The binder covered an exposed strand edge and the neighbouring loops and helices of a bacterial FAS1-like dehydratase domain-containing protein. All structures and binding effects described here, however plausible, were computed and never measured.

Target sequence: MKRPQRYWEDVQVGEELPGFSLEINLRRVIQQVSGTQDWYPLHFDPQFARRAGHQDIFMNTGFLQAALVRVITDWMGDEGFLKKLYFEMRRQQRPGDVMTCKGRVVDKYVRDGQHLVECEVWAENEREGVTTPGRAWVVLPTREGT

Starting binder: GERRYRVVVDYGNGIIVELPDIDVPAAEVLRIARRAAAEALGTFDVRPIAVEPSEDEAIYTFVNPRGRRVTITLRRS

Folding the sequences together gives this model.
Amino acid sequence: MKRPQRYWEDVQVGEELPGFSLEINLRRVIQQVSGTQDWYPLHFDPQFARRAGHQDIFMNTGFLQAALVRVITDWMGDEGFLKKLYFEMRRQQRPGDVMTCKGRVVDKYVRDGQHLVECEVWAENEREGVTTPGRAWVVLPTREGT
Amino acid sequence: GERRYRVVVDYGNGIIVELPDIDVPAAEVLRIARRAAAEALGTFDVRPIAVEPSEDEAIYTFVNPRGRRVTITLRRS
Repeated sequence: MKRPQRYWEDVQVGEELPGFSLEINLRRVIQQVSGTQDWYPLHFDPQFARRAGHQDIFMNTGFLQAALVRVITDWMGDEGFLKKLYFEMRRQQRPGDVMTCKGRVVDKYVRDGQHLVECEVWAENEREGVTTPGRAWVVLPTREGT
Repeated sequence: GERRYRVVVDYGNGIIVELPDIDVPAAEVLRIARRAAAEALGTFDVRPIAVEPSEDEAIYTFVNPRGRRVTITLRRS
């Protein structure tokens, strides 16, 4: 069943977003390299990564960006708009990790005629805890403006 | 010697990413910025179109062949 549309009036500060989990495996790592970084072995060569001070191959910025966006888009509905996303790549997601992506509403307000919701959004795993803290700014429709 | 920099990637579409801090000589800053831009834009074929150096930070804007832009900031931390 499709996700229901979220309306600004119905959002509560403290509300948890559904989120998701997925297993990081070598296929996903190879998929992230194939389009943009076939010349850079840090992402798929464990020995090269270890020489650069890393334990294993790790997921790049584009993969993490898409994951955090999904936390928002699975929640906000088709008429929502992700206006801004900020995140920090503090620790790594590596093959064998289960990445869990979560979110929580931390504020809502109206600014410049837009009905905004601010969310914390992050990725974590059991090995490192929170690896990728972030914040999202989402514009939602109002029931009156429908 | 090496200096510590905070690296920020601004995709120009509302997405901003802070990468891990790096320790590099000041002479390597442009090379690091170009590498970050290549990753962000999905190609080695990136061209700098703006450079704004200062004592505390260096700001580089790169473009790929399709006209997509990214801004890389290296700020001393």

The binder's second strand paired with target Leu85, Phe87 and Met89 through backbone hydrogen bonds. Mutations below refer to binder residues.

## Round 1

Alanine went in place of Tyr11, leucine of Ile15, asparagine of Pro20 and tyrosine of Glu39. Ile15 had rested against target Gln65, while the others grazed target His43, Thr61, Gln65 or Met89. The variant ranked far lower than the starting design. It had no reliable pose, so contacts could not identify the cause.

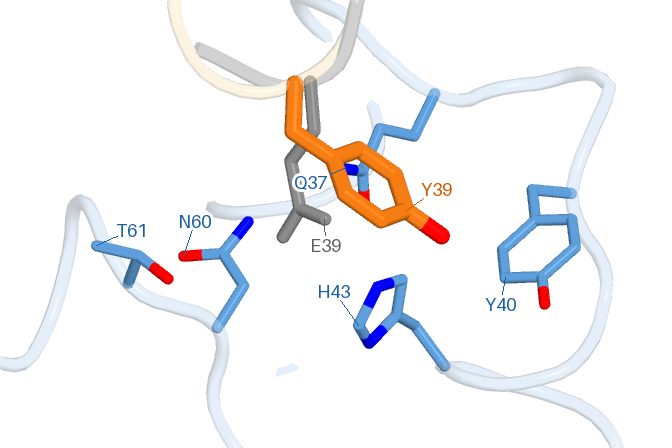
Tyrosine in place of Glu39, overlaid on the earlier pose near target His43 and Thr61 (old side chain gray, new orange, target blue). Each close-up shows one of several predicted models, with close polar atoms joined by dashes; a bond that most other predictions lack is treated as absent in the text.

## Round 2

Phenylalanine was tried in place of Ile16, which lay against target Tyr86 and made backbone bonds to Leu85 and Phe87. This came out ahead in the prediction and became the current lead. Phe16 kept those contacts and reached target Lys84, probably because its ring could cover the lysine's hydrocarbon stem.

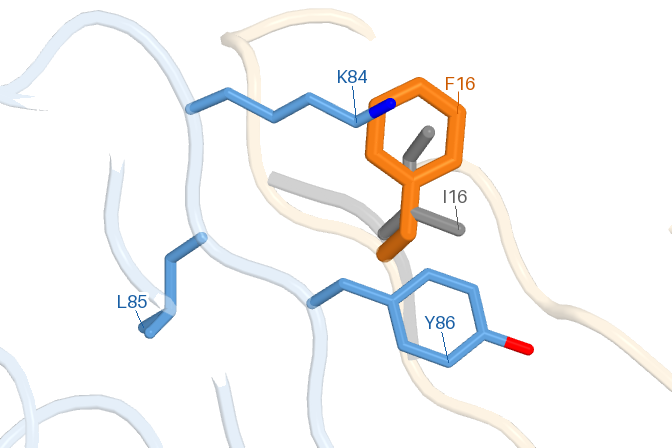
Phenylalanine in place of Ile16, with target Lys84, Leu85 and Tyr86.

## Round 3

Valine went in place of Ile15 and isoleucine in place of loop residue Leu19, which had touched target Gln65 and Met89, respectively. The pair ranked lower. Both contacts survived, but the pose shifted and binder Arg35 left target Tyr40, so the altered shapes may have fitted less well.

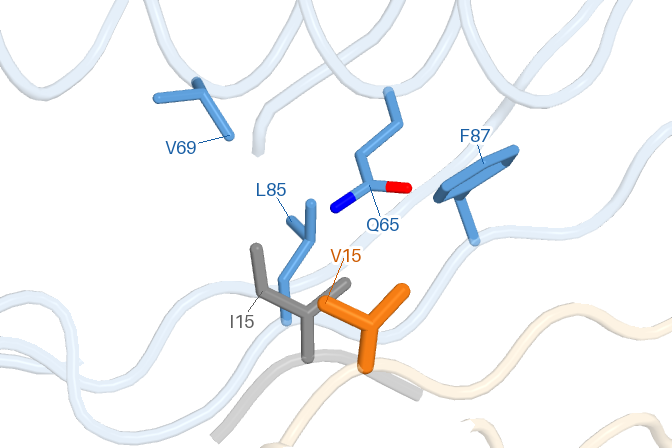
Valine in place of Ile15, near target Gln65, Val69, Leu85 and Phe87.

## Round 4

This round put phenylalanine in place of Tyr11, leucine of Val17, lysine of Glu18 and glutamate of Leu19. On the target, Tyr11 had met Thr61; Val17, Thr61, Phe87 and Met89; Glu18, Tyr86 and Glu88; and Leu19, Met89. The variant fell behind the current lead. Lys18 lacked the hydrogen bonds to target Tyr86 and the Met89 backbone, and Glu19 made no lasting contact, suggesting weaker anchoring at the strand's end.

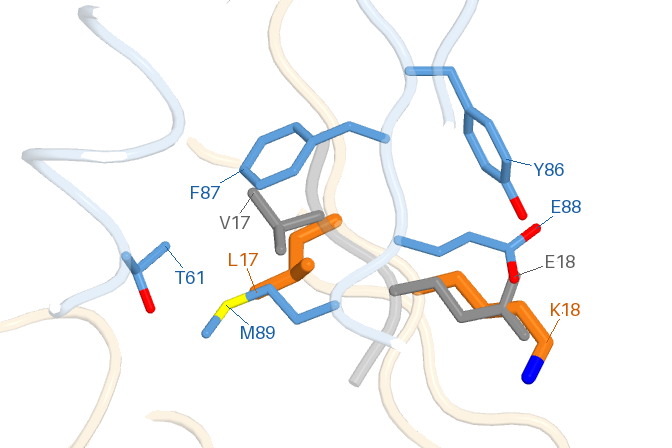
Lysine in place of Glu18 and leucine in place of Val17, with target Thr61 and Tyr86 to Met89.

## Round 5

Phenylalanine in place of Tyr11 was paired with proline in place of loop residue Phe44. The originals had contacted target Thr61 and Tyr40, respectively. Together the mutations ranked lower. Phe11 only brushed Thr61 and Pro44 held no contact, so lost aromatic packing may have contributed.

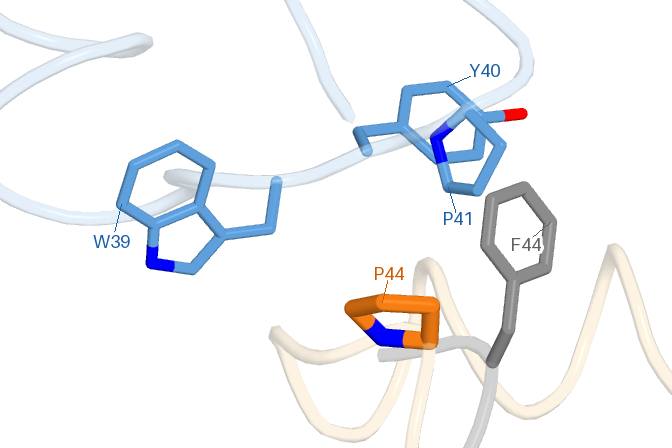
Proline in place of Phe44, near target Trp39, Tyr40 and Pro41.

## Round 6

Phenylalanine in place of Tyr11, the first-strand residue against target Thr61, was tested alone. It came out behind in the prediction. The ring still met Thr61, and the contacts did not explain the cost of removing the hydroxyl.

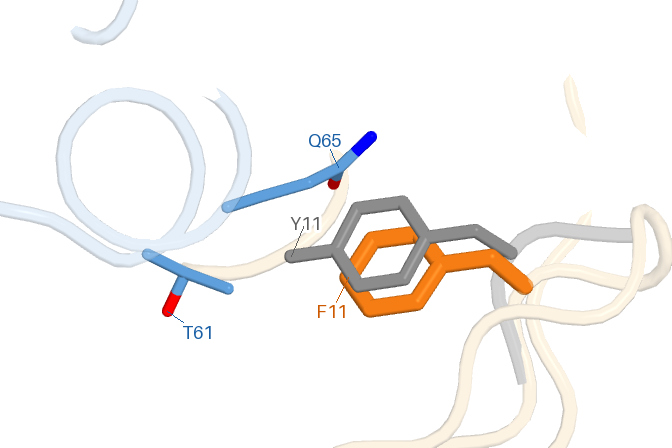
Phenylalanine in place of Tyr11, with target Thr61 and Gln65.

## Round 7

Isoleucine went in place of Tyr11, glutamate of Phe16, proline of Phe44 and aspartate of Arg66. The aromatic residues had covered target Thr61, Lys84, Tyr86 and Tyr40, while Arg66 had no stable partner. The design ranked far lower, and its placement was uncertain. Removing so much aromatic surface was a plausible cause.

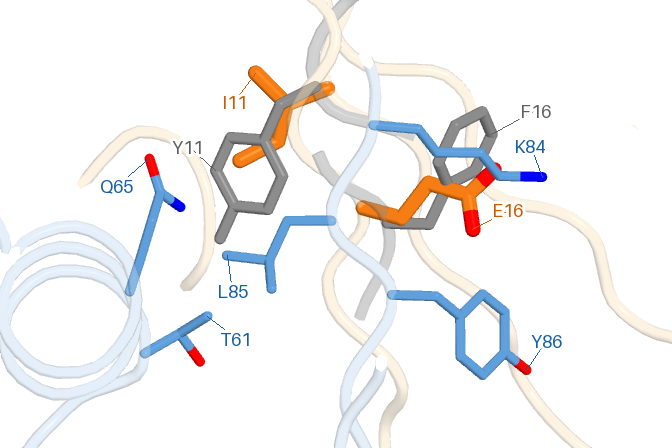
Glutamate in place of Phe16 and isoleucine in place of Tyr11, overlaid on the earlier pose near target Thr61, Lys84 and Tyr86.

## Round 8

Arginine went in place of Glu18, which hydrogen-bonded to target Tyr86 but sat near the like-charged Glu88. Phenylalanine went in place of Ile32, a helix residue without steady target contact. The result ranked higher, and both mutations entered the current lead. Arg18 lay along target Tyr86 and Glu88 and, unlike the earlier lysine, kept the backbone bond to Met89. Relief of charge repulsion may have helped, though Phe32, still off the interface, could also have contributed.

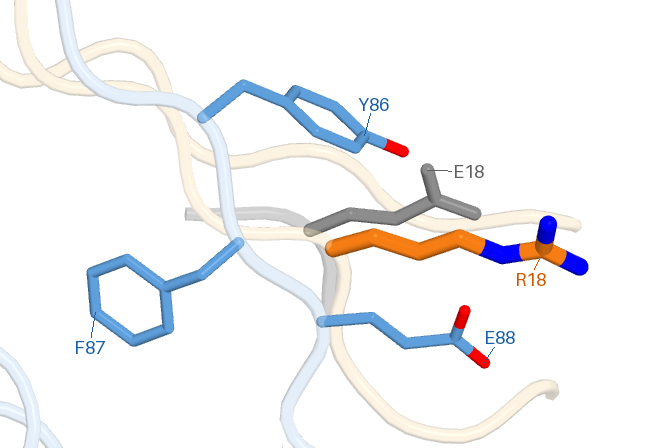
Arginine in place of Glu18, with target Tyr86, Phe87 and Glu88.

## Round 9

Phenylalanine went in place of Tyr11, alanine of Val17, isoleucine of Val24 and aspartate of Glu39. Tyr11 had grazed target Thr61, Val17 had met Thr61 and Phe87, and Val24 had no lasting contact. Glu39, in the helix, had hydrogen-bonded to target His43 near the like-charged Asp38. The combination came out ahead in the prediction and became the current lead.

In a shifted pose, Phe11 nestled against target Thr61, Gln65 and Phe87. Asp39 touched target Phe58 and hydrogen-bonded to the Thr61 side chain and the backbone of Asn60, Thr61 and Gly62. Its short carboxylate probably suited the start of that target helix, and the small Ala17 may have made room for Phe11.

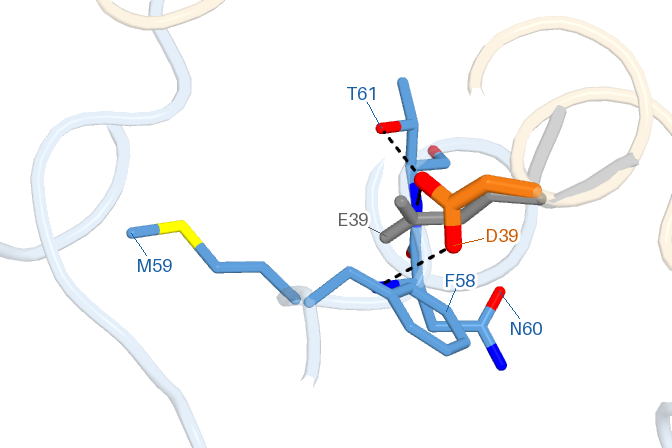
Aspartate in place of Glu39, with the old binder overlaid on the new pose beside target Phe58 to Thr61.

## Round 10

Asparagine went in place of Arg35 and glutamine in place of Ala40. These helix residues had lightly touched the target, the first at Leu42 and the second at Thr61 and Gly62. The variant ranked far lower. The pose moved, separating Phe11 from target Gln65 and Phe87 and breaking the Asp39 bond to Asn60. Glutamine may have been too bulky.

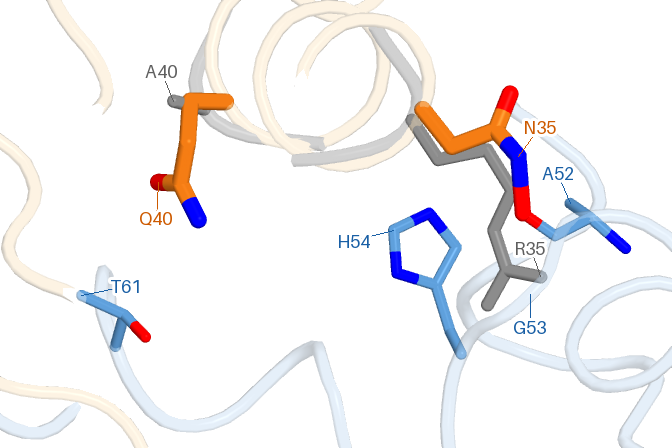
Asparagine in place of Arg35 and glutamine in place of Ala40, old binder overlaid on the new pose, near target His54 and Thr61.

## Round 11

Tyrosine went in place of Phe11, which sat against target Thr61, Gln65 and Phe87. This mutation alone left the design far behind in the prediction. The pose shifted, Tyr11 kept only Thr61, and Asp39 lost its bonds to the target's Asn60 and Thr61 backbone. The hydroxyl, favored in round 6, apparently did not fit the newer arrangement.

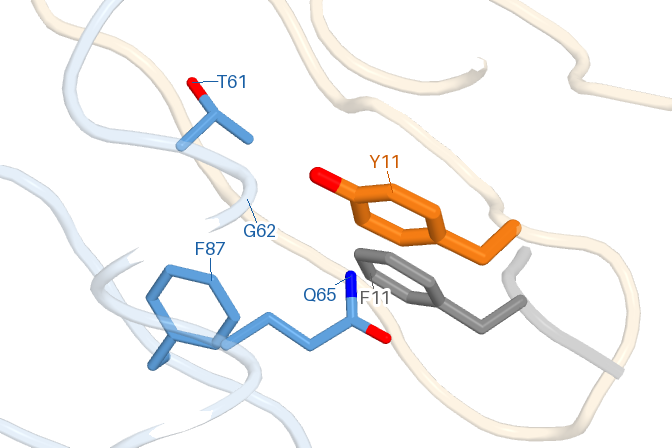
Tyrosine in place of Phe11, with target Thr61, Gly62, Gln65 and Phe87.

## Round 12

Glycine went in place of Ala40, which skimmed target Thr61 and Gly62, and glutamine in place of Thr43, a loop residue with no regular partner. The design ranked lower. Contacts hardly changed, apart from Gln43 brushing target Thr36. Glycine's flexibility may have loosened the binder's helix.

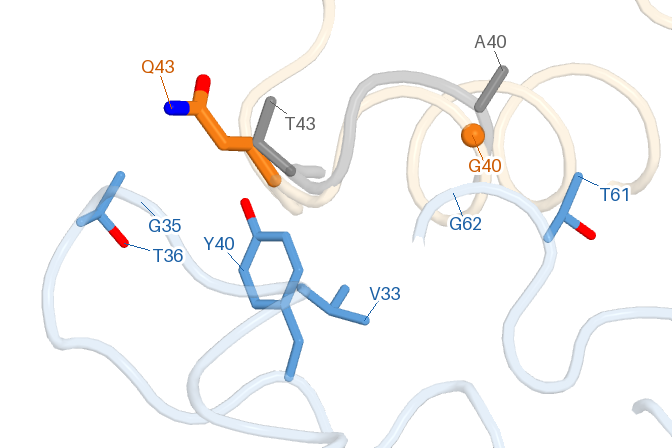
Glutamine in place of Thr43 and glycine in place of Ala40, near target Thr36, Thr61 and Gly62.

## Round 13

Valine went in place of Ala17, which touched target Phe87, and leucine in place of Ala40, beside target Thr61 and Gly62. The prediction put this pair far behind. Val17 reached target Met89, but the pose shifted and Phe11 lost its packing, suggesting crowding by either larger side chain.

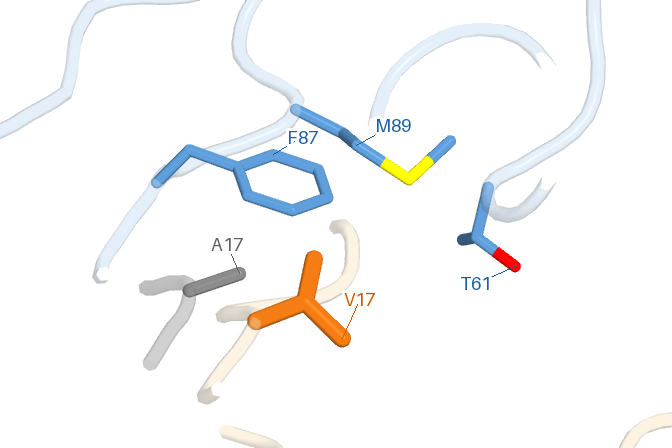
Valine in place of Ala17, with target Thr61, Phe87 and Met89.

## Round 14

Tryptophan went in place of Phe16 and isoleucine in place of Ala17, which had met target Lys84 and Phe87, respectively. The variant ranked far lower. Trp16 extended to target Tyr86 and Trp137, and Ile17 to Thr61 and Met89, yet Phe11 again came away as the pose moved. Isoleucine may have taken the space that ring needed.

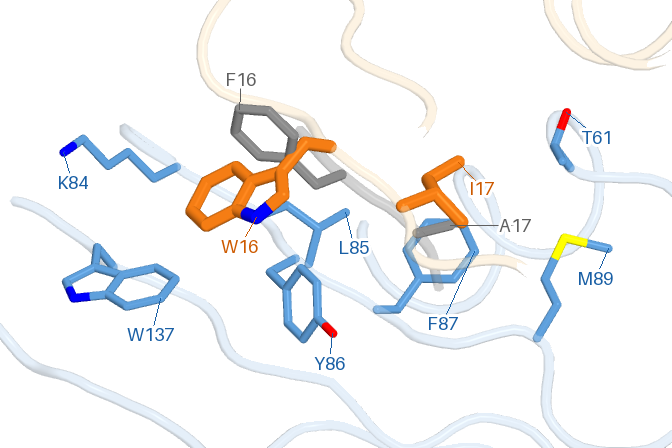
Tryptophan in place of Phe16 and isoleucine in place of Ala17, with target Thr61, Lys84 to Phe87, Met89 and Trp137.

## Round 15

Histidine went in place of Ala40, near target Thr61 and Gly62, and arginine in place of Phe44, by then against target Val33. These came out far behind in the prediction. Arg44 found no stable partner, Phe11 left target Phe87, and Asp39 lost bonds to the target backbone. Bulk at position 40 was again a possible cause, as was losing the Phe44 ring.

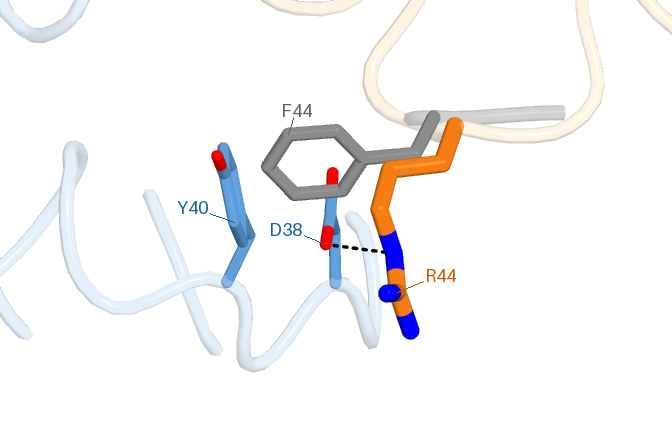
Arginine in place of Phe44, with the old binder overlaid on the new pose near target Asp38 and Tyr40.

## Round 16

Tyrosine was tried in place of Phe44, the neighbour of target Val33. The design ranked about level with the current lead, which was kept. Tyr44 met target Trp39 instead, while Asp39 lost its bond to target Asn60. This loop seemed to tolerate either ring.

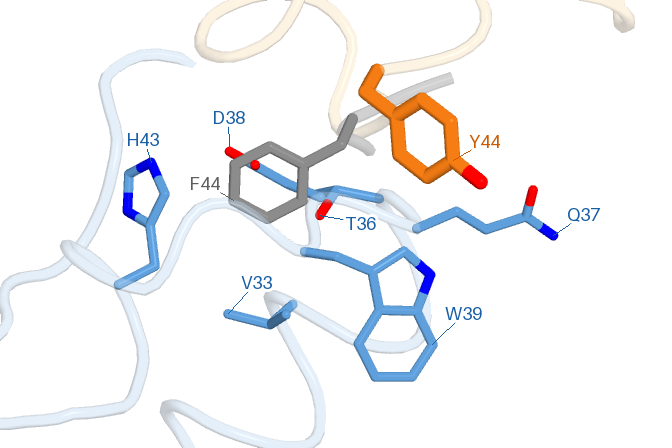
Tyrosine in place of Phe44, near target Val33, Trp39 and His43.

## Round 17

Leucine went in place of Thr43, which had no persistent target contact. It ranked lower. Leu43 reached target Gln37, but the pose shifted and Asp39 lost target Phe58 and the bond to Asn60, probably outweighing the gain.

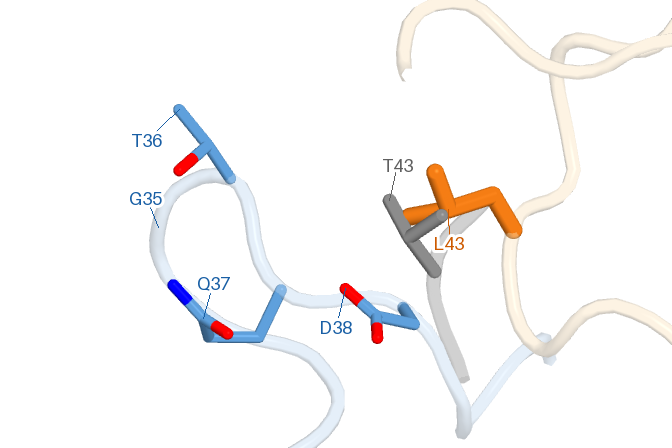
Leucine in place of Thr43, with target Gly35 to Asp38.

## The resulting design

The round 9 design was the best overall, ranking far higher than the start with a confidently predicted interface. It carried Phe11, Phe16, Ala17, Arg18, Ile24, Phe32 and Asp39.

Final binder: GERRYRVVVDFGNGIFARLPDIDIPAAEVLRFARRAAADALGTFDVRPIAVEPSEDEAIYTFVNPRGRRVTITLRRS

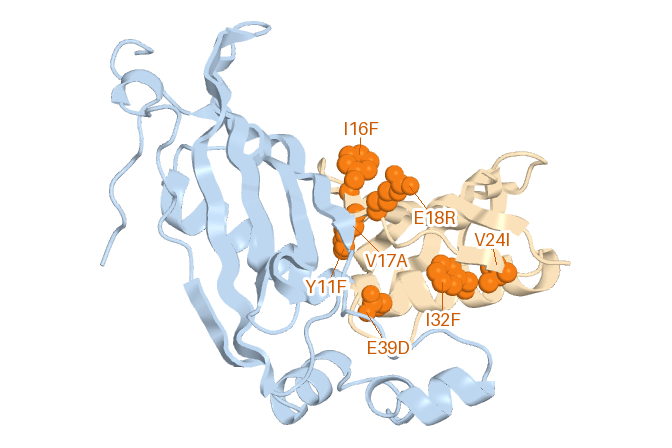
The final complex, with the target pale blue, the binder pale orange and side chains differing from the start as orange spheres.

The predictions favored a binder strand pairing with target Leu85, Phe87 and Met89. Along it, they favored Ile15 against target Gln65 and Leu85, Phe16 over Lys84, a small residue at 17, Arg18 along Tyr86, and a hydrophobic residue at 19 beside Met89. Binder Phe11 against target Thr61, Gln65 and Phe87 and binder Asp39 at target Asn60 to Gly62 appeared central, with an aromatic ring at 44 alongside. Only Phe16 and, in the final setting, Phe11 were shown to help individually.

In that pose, the predictions disfavored a hydroxyl at 11, leucine at 43, and combinations that enlarged Ala17 or replaced Ala40. New contacts did not pay when they came at the expense of those made by binder Phe11 or Asp39.